# Tuning a nanobody against a phage DNA-binding domain

The nanobody covered a largely helical surface on a DNA-binding domain protein from an unclassified Caudoviricetes phage, a hydrophobic patch edged by charged side chains and exposed backbone. Every structure and effect on binding here was a computed judgment of a modelled interface, and none was measured.

Target: MFFIIHGAIVYLIETKRDLEMNIGKSISVACAMRTKTRGELAECLGVNKQTVSNWSQGHTSPKPFQMELIAAFFGMKTSEFIALGEDE

Starting nanobody: DVQLVESGGGLVQPGGSLRLSCAASGRTISSYTTGWFRQAPGKEREFVVAITSNGNTLDAVSLEGRFTISRDNAKNTVYLQINSLRPEDTAVYYCASEGPEYDSGGTTLWGPLYWGQGTLVTVSS

The two are predicted to dock like this:
Amino acid sequence: MFFIIHGAIVYLIETKRDLEMNIGKSISVACAMRTKTRGELAECLGVNKQTVSNWSQGHTSPKPFQMELIAAFFGMKTSEFIALGEDE
Amino acid sequence: DVQLVESGGGLVQPGGSLRLSCAASGRTISSYTTGWFRQAPGKEREFVVAITSNGNTLDAVSLEGRFTISRDNAKNTVYLQINSLRPEDTAVYYCASEGPEYDSGGTTLWGPLYWGQGTLVTVSS
């Protein structure tokens, strides 16, 4: 479970935005690490390029099932993929 | 209504192979992403493999390529071929297909998916 947060009102809204930016960073980092383009990811998943661009920019977030597919595309566990975008 | 019915589970010996089937009704399965998940006793359900609407396959990196998904559009059926079976592959295997954009329950780890009832695979040690 990308269980981040359950139940809290305001806290969930702010945390969701942070997660969307982190996942966007994860995509950018993974593309660089694996020498893949956003276009290749879009083609593999059957989504349009603008969808992947929106994920990368943090405008939207992939759904949990899509996160499994993205991680699989990059040859990573989902937890490892998510960690790429986390700040220290 | 979308329904998914898994079959083909059973007791197998280590090193064996098994083919699971997921017969779908209520939608044309080739128009959606369909995948296989599994849940071993006491563990969370985990992703195994998926086939997208455009025919690309994606498998969980930890499963070492032993799991192959395929689709027979004429039978509206998705298959899971499991090779080189190991005792740790013992689990209930679930077929899942892309669901509606939202579900009434809000948030789930796997998003809104249609699920089958599961089929048990037991690999004897």

Numbering is sequential along each chain rather than by an antibody scheme. Initially, binder T33, F37, F47, A50 and L113 gathered around target F65, while binder CDR2 lay along target E43, C44 and L45. Each round mutated the baseline, the best design up to that point.

## 1. E101D

Introduced into the baseline, E101D produced no net change in predicted binding. This CDR3 residue kept its salt bridge to target K63 as the pose shifted, suggesting that either acid could reach the lysine. The mutation was not kept.

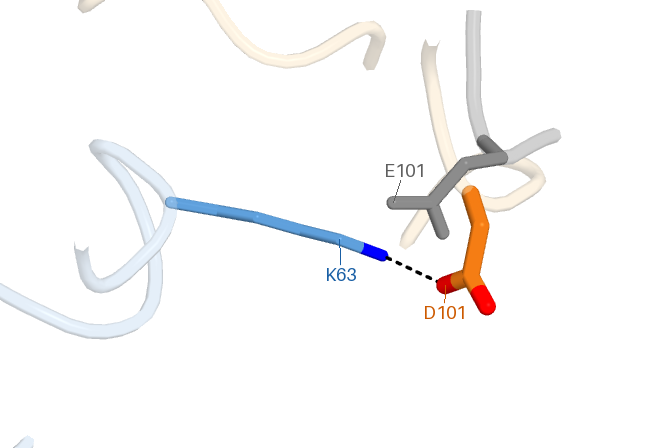
E101D beside target K63, with the old side chain gray, the new one orange and the target blue. The close-ups each come from a single predicted structure, whose polar contacts are dashed; only those that persist from model to model count as bonds in the text.

## 2. G111A

G111A did not change modelled binding. The pose moved, but neither glycine nor alanine at this CDR3 position made steady contact with the target, so the added methyl apparently had little to offer. Glycine stayed.

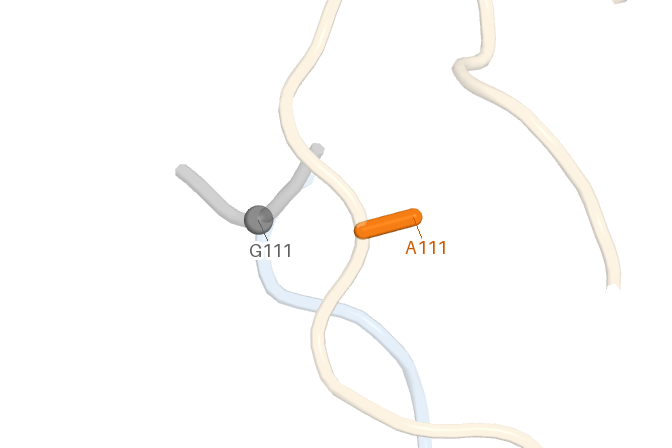
G111A, with the old binder laid onto the new pose and no target residue close enough to draw.

## 3. T108N

For the binder carrying T108N, predicted association was favored over the baseline. The pose shifted, but neither side chain at this CDR3 position touched the target steadily, so the contacts did not explain the gain. T108N joined the baseline.

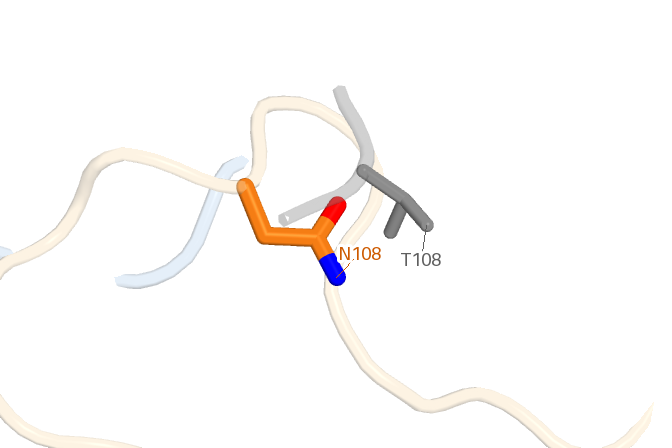
T108N, with the old binder laid onto the new pose and no target residue near enough to show.

## 4. N56F

N56F was expected to raise affinity greatly. In CDR2, asparagine had touched target C44 and hydrogen-bonded to its backbone. Phenylalanine gave up that bond and lay against target E43 and C44. In the shifted pose, binder T52 also met target C44, and binder W110 reached target V47. A broad nonpolar ring probably suited this edge better than a small amide. N56F was carried forward.

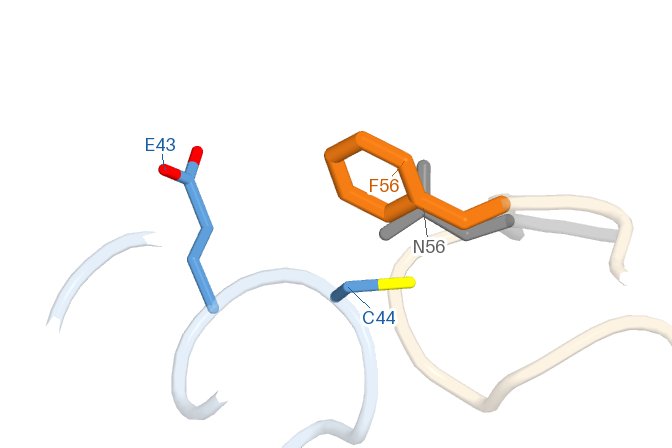
N56F against target E43 and C44.

## 5. T33V

No effect on affinity was expected from T33V. Replacing this CDR1 threonine's hydroxyl with a methyl preserved contact with target F65 and added target L69. The site seemed to accept either small branched residue, and threonine remained.

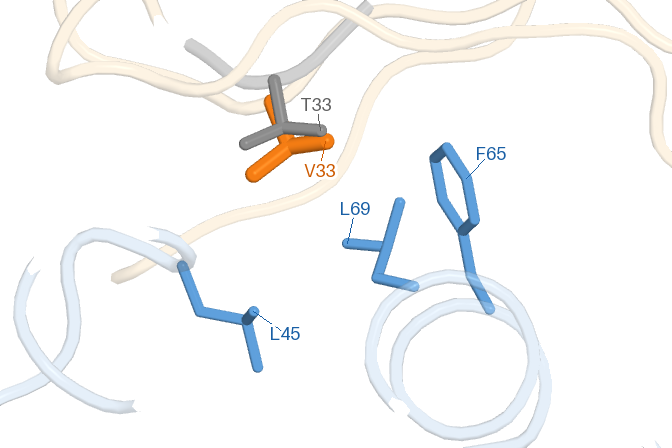
T33V with target L45, F65 and L69.

## 6. A50P

Placed in the baseline, A50P produced a large loss in predicted binding. The CDR2 alanine had rested against target F65, whereas the variant could not be placed reliably. Proline lacks a backbone NH and may have distorted the strand supporting this contact. It was rejected.

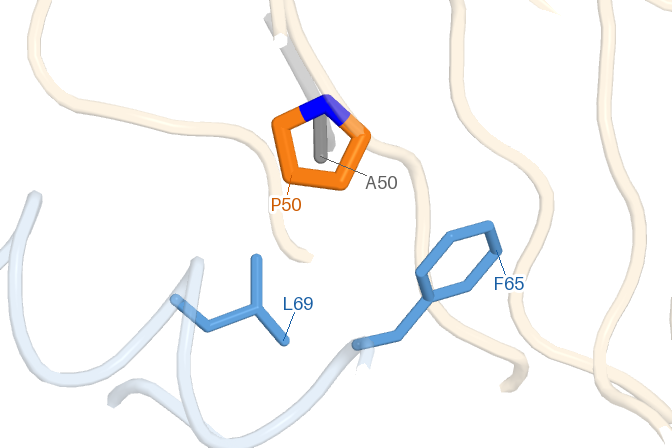
A50P near target F65 and L69.

## 7. T107Y/W110Y

T107Y/W110Y hurt modelled binding. In CDR3, position 107 lacked steady contact before and after. Binder W110 had lain against target V47, K63 and Q66, but in the shifted pose Y110 touched target E68 and formed a backbone-to-backbone hydrogen bond with target F65. Losing the tryptophan's contacts may have mattered, though neither mutation was tested alone. The pair was dropped.

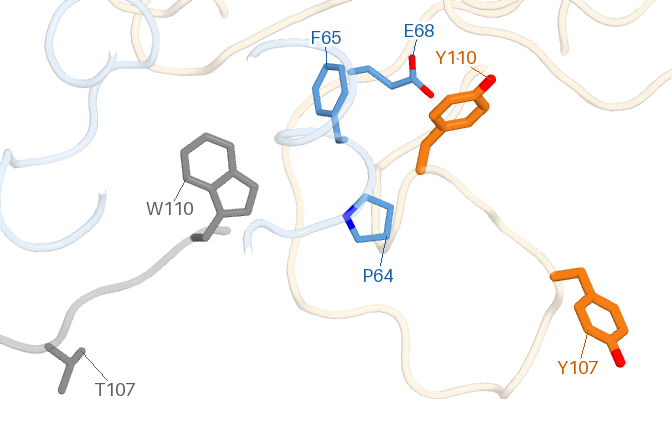
T107Y/W110Y with target P64, F65 and E68, the old binder laid onto the new pose.

## 8. L109D/W110Y

With L109D/W110Y, computed association was favored over the baseline. Binder L109 had made no steady contact, but aspartate formed a salt bridge with target K63 and a hydrogen bond with target Q66. Y110 traded the tryptophan's packing for a hydrogen bond to the backbone of target G46. Nearby, the binder G106 backbone bonded to target N48, and binder T107 settled against target Q50 and T51.

An acid plausibly suited the lysine and glutamine that tryptophan had covered. W110Y had now appeared in both a losing and a winning pair, so its effect could not be judged apart from its partner. Both mutations entered the baseline.

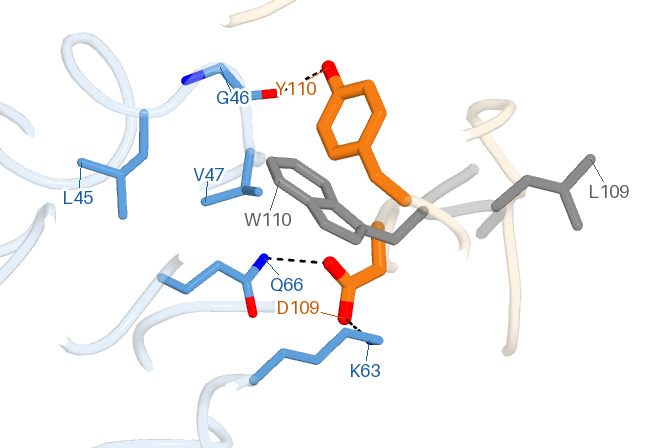
L109D/W110Y with target L45, G46, V47, K63 and Q66.

## 9. T52N/L113A

T52N/L113A was expected to lower affinity sharply. In CDR2, N52 retained threonine's hydrogen bond to the target C44 backbone and added one to the E43 backbone, while its packing moved from C44 to G46. In CDR3, A113 still touched target F65. However, the pose shifted: binder F47 lost target F65 and E68, and binder T33 lost target L69. New contacts from binder F37 to target E68 and binder F47 to target A72 evidently did not compensate. Either mutation could have loosened the hydrophobic center, and neither was kept.

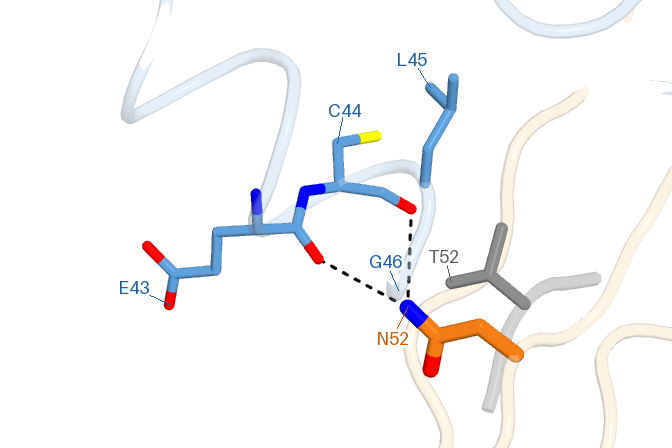
T52N with target E43, C44, L45 and G46.

## 10. A50T/D109K

The predicted effect of A50T/D109K on affinity was severely detrimental. No dependable pose emerged. Binder A50 had only grazed target F65 and L69, and binder D109 had bonded to target K63 and Q66. Threonine may have crowded the first site, while lysine may have repelled K63 at the second. Their effects could not be separated, and both were discarded.

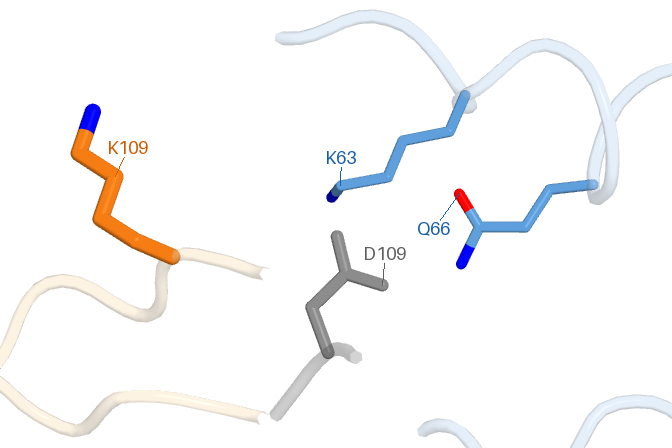
D109K near target K63 and Q66, with the variant laid onto the earlier pose.

## 11. L113D

Added to the baseline, L113D produced a loss in predicted binding. Aspartate still touched target F65 and gained a salt bridge to target K63. But as the pose shifted, binder F47, G106 and T107 lost contact with target F65, N48 and Q50, respectively, although binder T52 gained target L45. The salt bridge probably could not repay the cost of putting a charge against an aromatic ring. Leucine stayed.

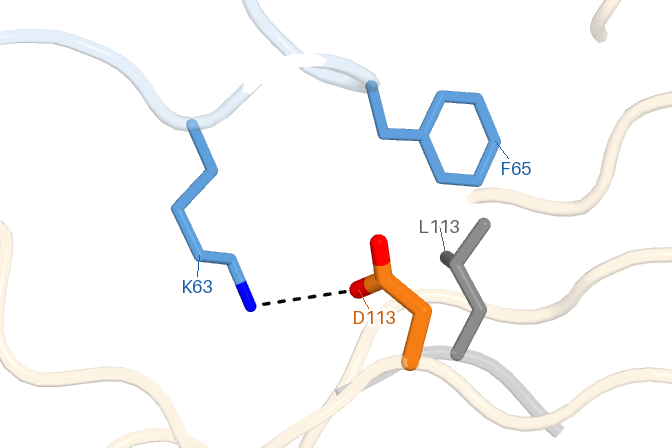
L113D beside target K63 and F65.

## 12. Y102H

Y102H made no real difference to modelled binding. This CDR3 tyrosine had only brushed target K63, and histidine made no steady contact. Binder N108, D109 and Y110 lost hydrogen bonds, while N108 gained one to target T51 and binder T52 met target L45. Position 102 appeared peripheral, and the baseline stood.

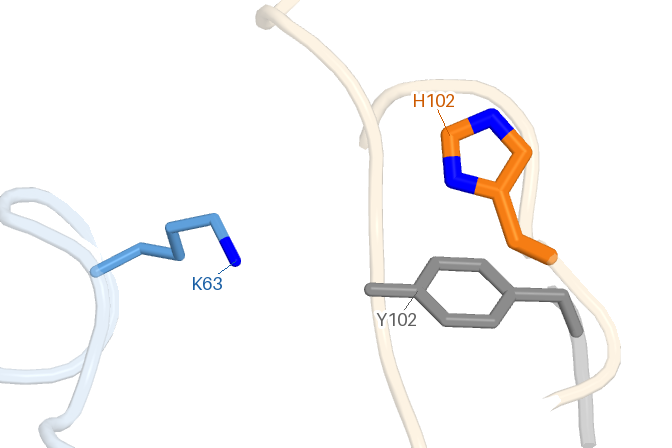
Y102H near target K63.

## 13. T107S

For the binder carrying T107S, predicted association was on par with the baseline. Serine kept contact with target T51, lost target Q50 and hydrogen-bonded to target N54. Other contacts were reshuffled, including loss of the bond from binder D109 to target Q66. Either small hydroxyl residue seemed to suit this polar edge, and threonine was retained.

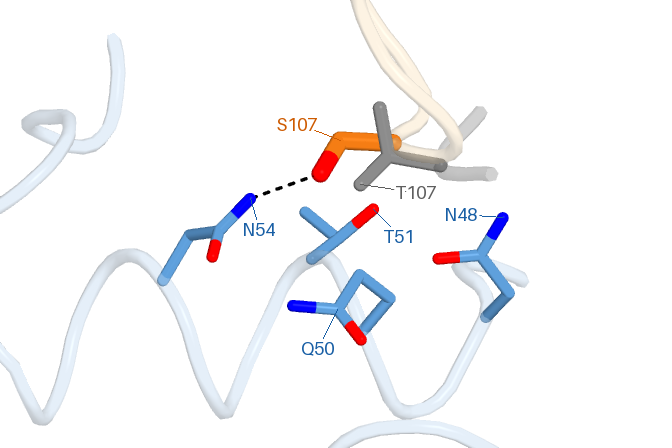
T107S with target N48, Q50, T51 and N54.

## 14. L58Y/T107K

L58Y/T107K was expected to weaken affinity greatly. The model found no trustworthy pose. In CDR2, L58 had nestled among target C44, L69, A72 and F73, where tyrosine may have been too bulky. Lysine at 107 might also have disturbed the fit against target Q50 and T51, so the cause remained uncertain. Both were rejected.

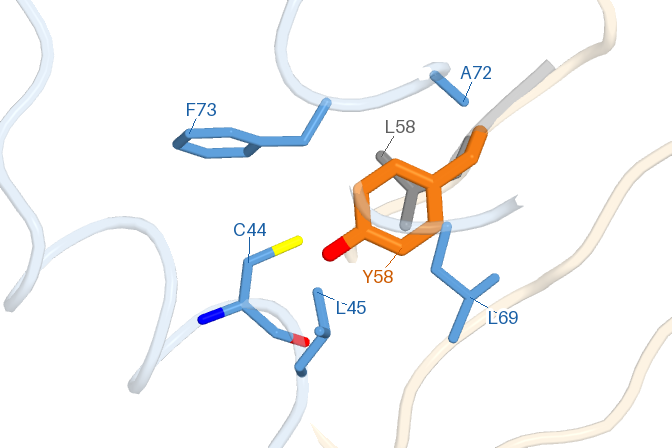
L58Y with target C44, L45, L69, A72 and F73, the variant laid onto the earlier pose.

## 15. A50L

The expected effect of A50L on affinity was strongly detrimental. Alanine's light contact with target F65 and L69 might have suggested room to fill, yet leucine left the complex without a reliable pose. Together with the proline and threonine variants, this pointed to a tight space. Alanine stayed.

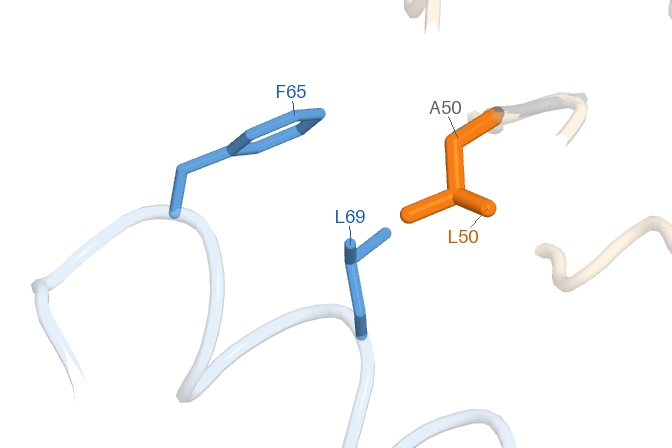
A50L near target F65 and L69, with the variant laid onto the earlier pose.

## 16. L58K

Introduced into the baseline, L58K produced a large loss in predicted binding. No convincing pose remained. Lysine would have brought a charge into the nonpolar pocket of target C44, L69, A72 and F73, where shedding its water was probably costly. Leucine was retained.

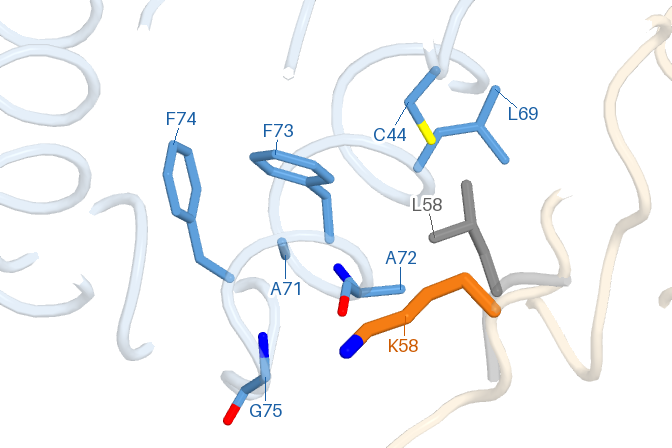
L58K with target C44, L69, A71, A72, F73, F74 and G75, the variant laid onto the earlier pose.

## What the target wanted from a binder

The best design came from round 8 and carried N56F/T108N/L109D/W110Y. Its interface was confidently modelled, and its predicted binding was far better than the starting nanobody's.

Final nanobody: DVQLVESGGGLVQPGGSLRLSCAASGRTISSYTTGWFRQAPGKEREFVVAITSNGFTLDAVSLEGRFTISRDNAKNTVYLQINSLRPEDTAVYYCASEGPEYDSGGTNDYGPLYWGQGTLVTVSS

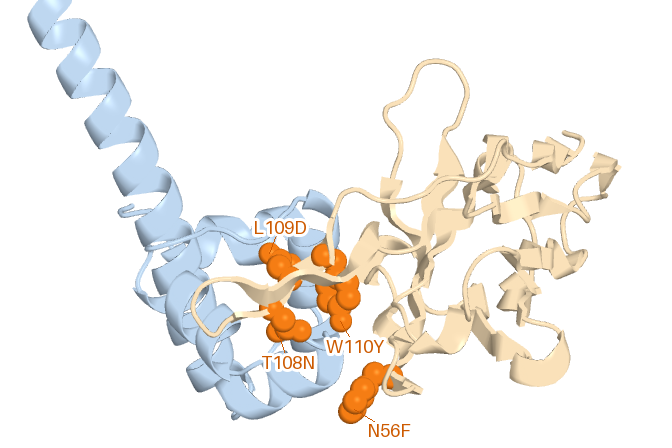
The final complex, with the target pale blue, the binder pale orange and side chains that differ from the start as orange spheres.

The predictions favored a snug, uncharged center. Binder F37, F47 and L113 surrounded target F65, helped by threonine or valine at 33 and with only a small alanine at 50. Binder L58 filled the pocket by target L69, A72 and F73, while an aromatic ring at binder 56 covered target E43 and C44.

At the rim, they favored polar CDR3 side chains. These were asparagine at 108, which ended up bonded to the target G46 and N48 backbone, threonine or serine at 107, and D109 facing target K63 and Q66, supported only in combination with Y110.

They disfavored larger residues at binder 50 and charges at 58 or 113. Tyrosine at 58 and lysine at 109 were also suspect, though tested only in pairs. An added hydrogen bond or salt bridge did not help when packing around target F65 suffered.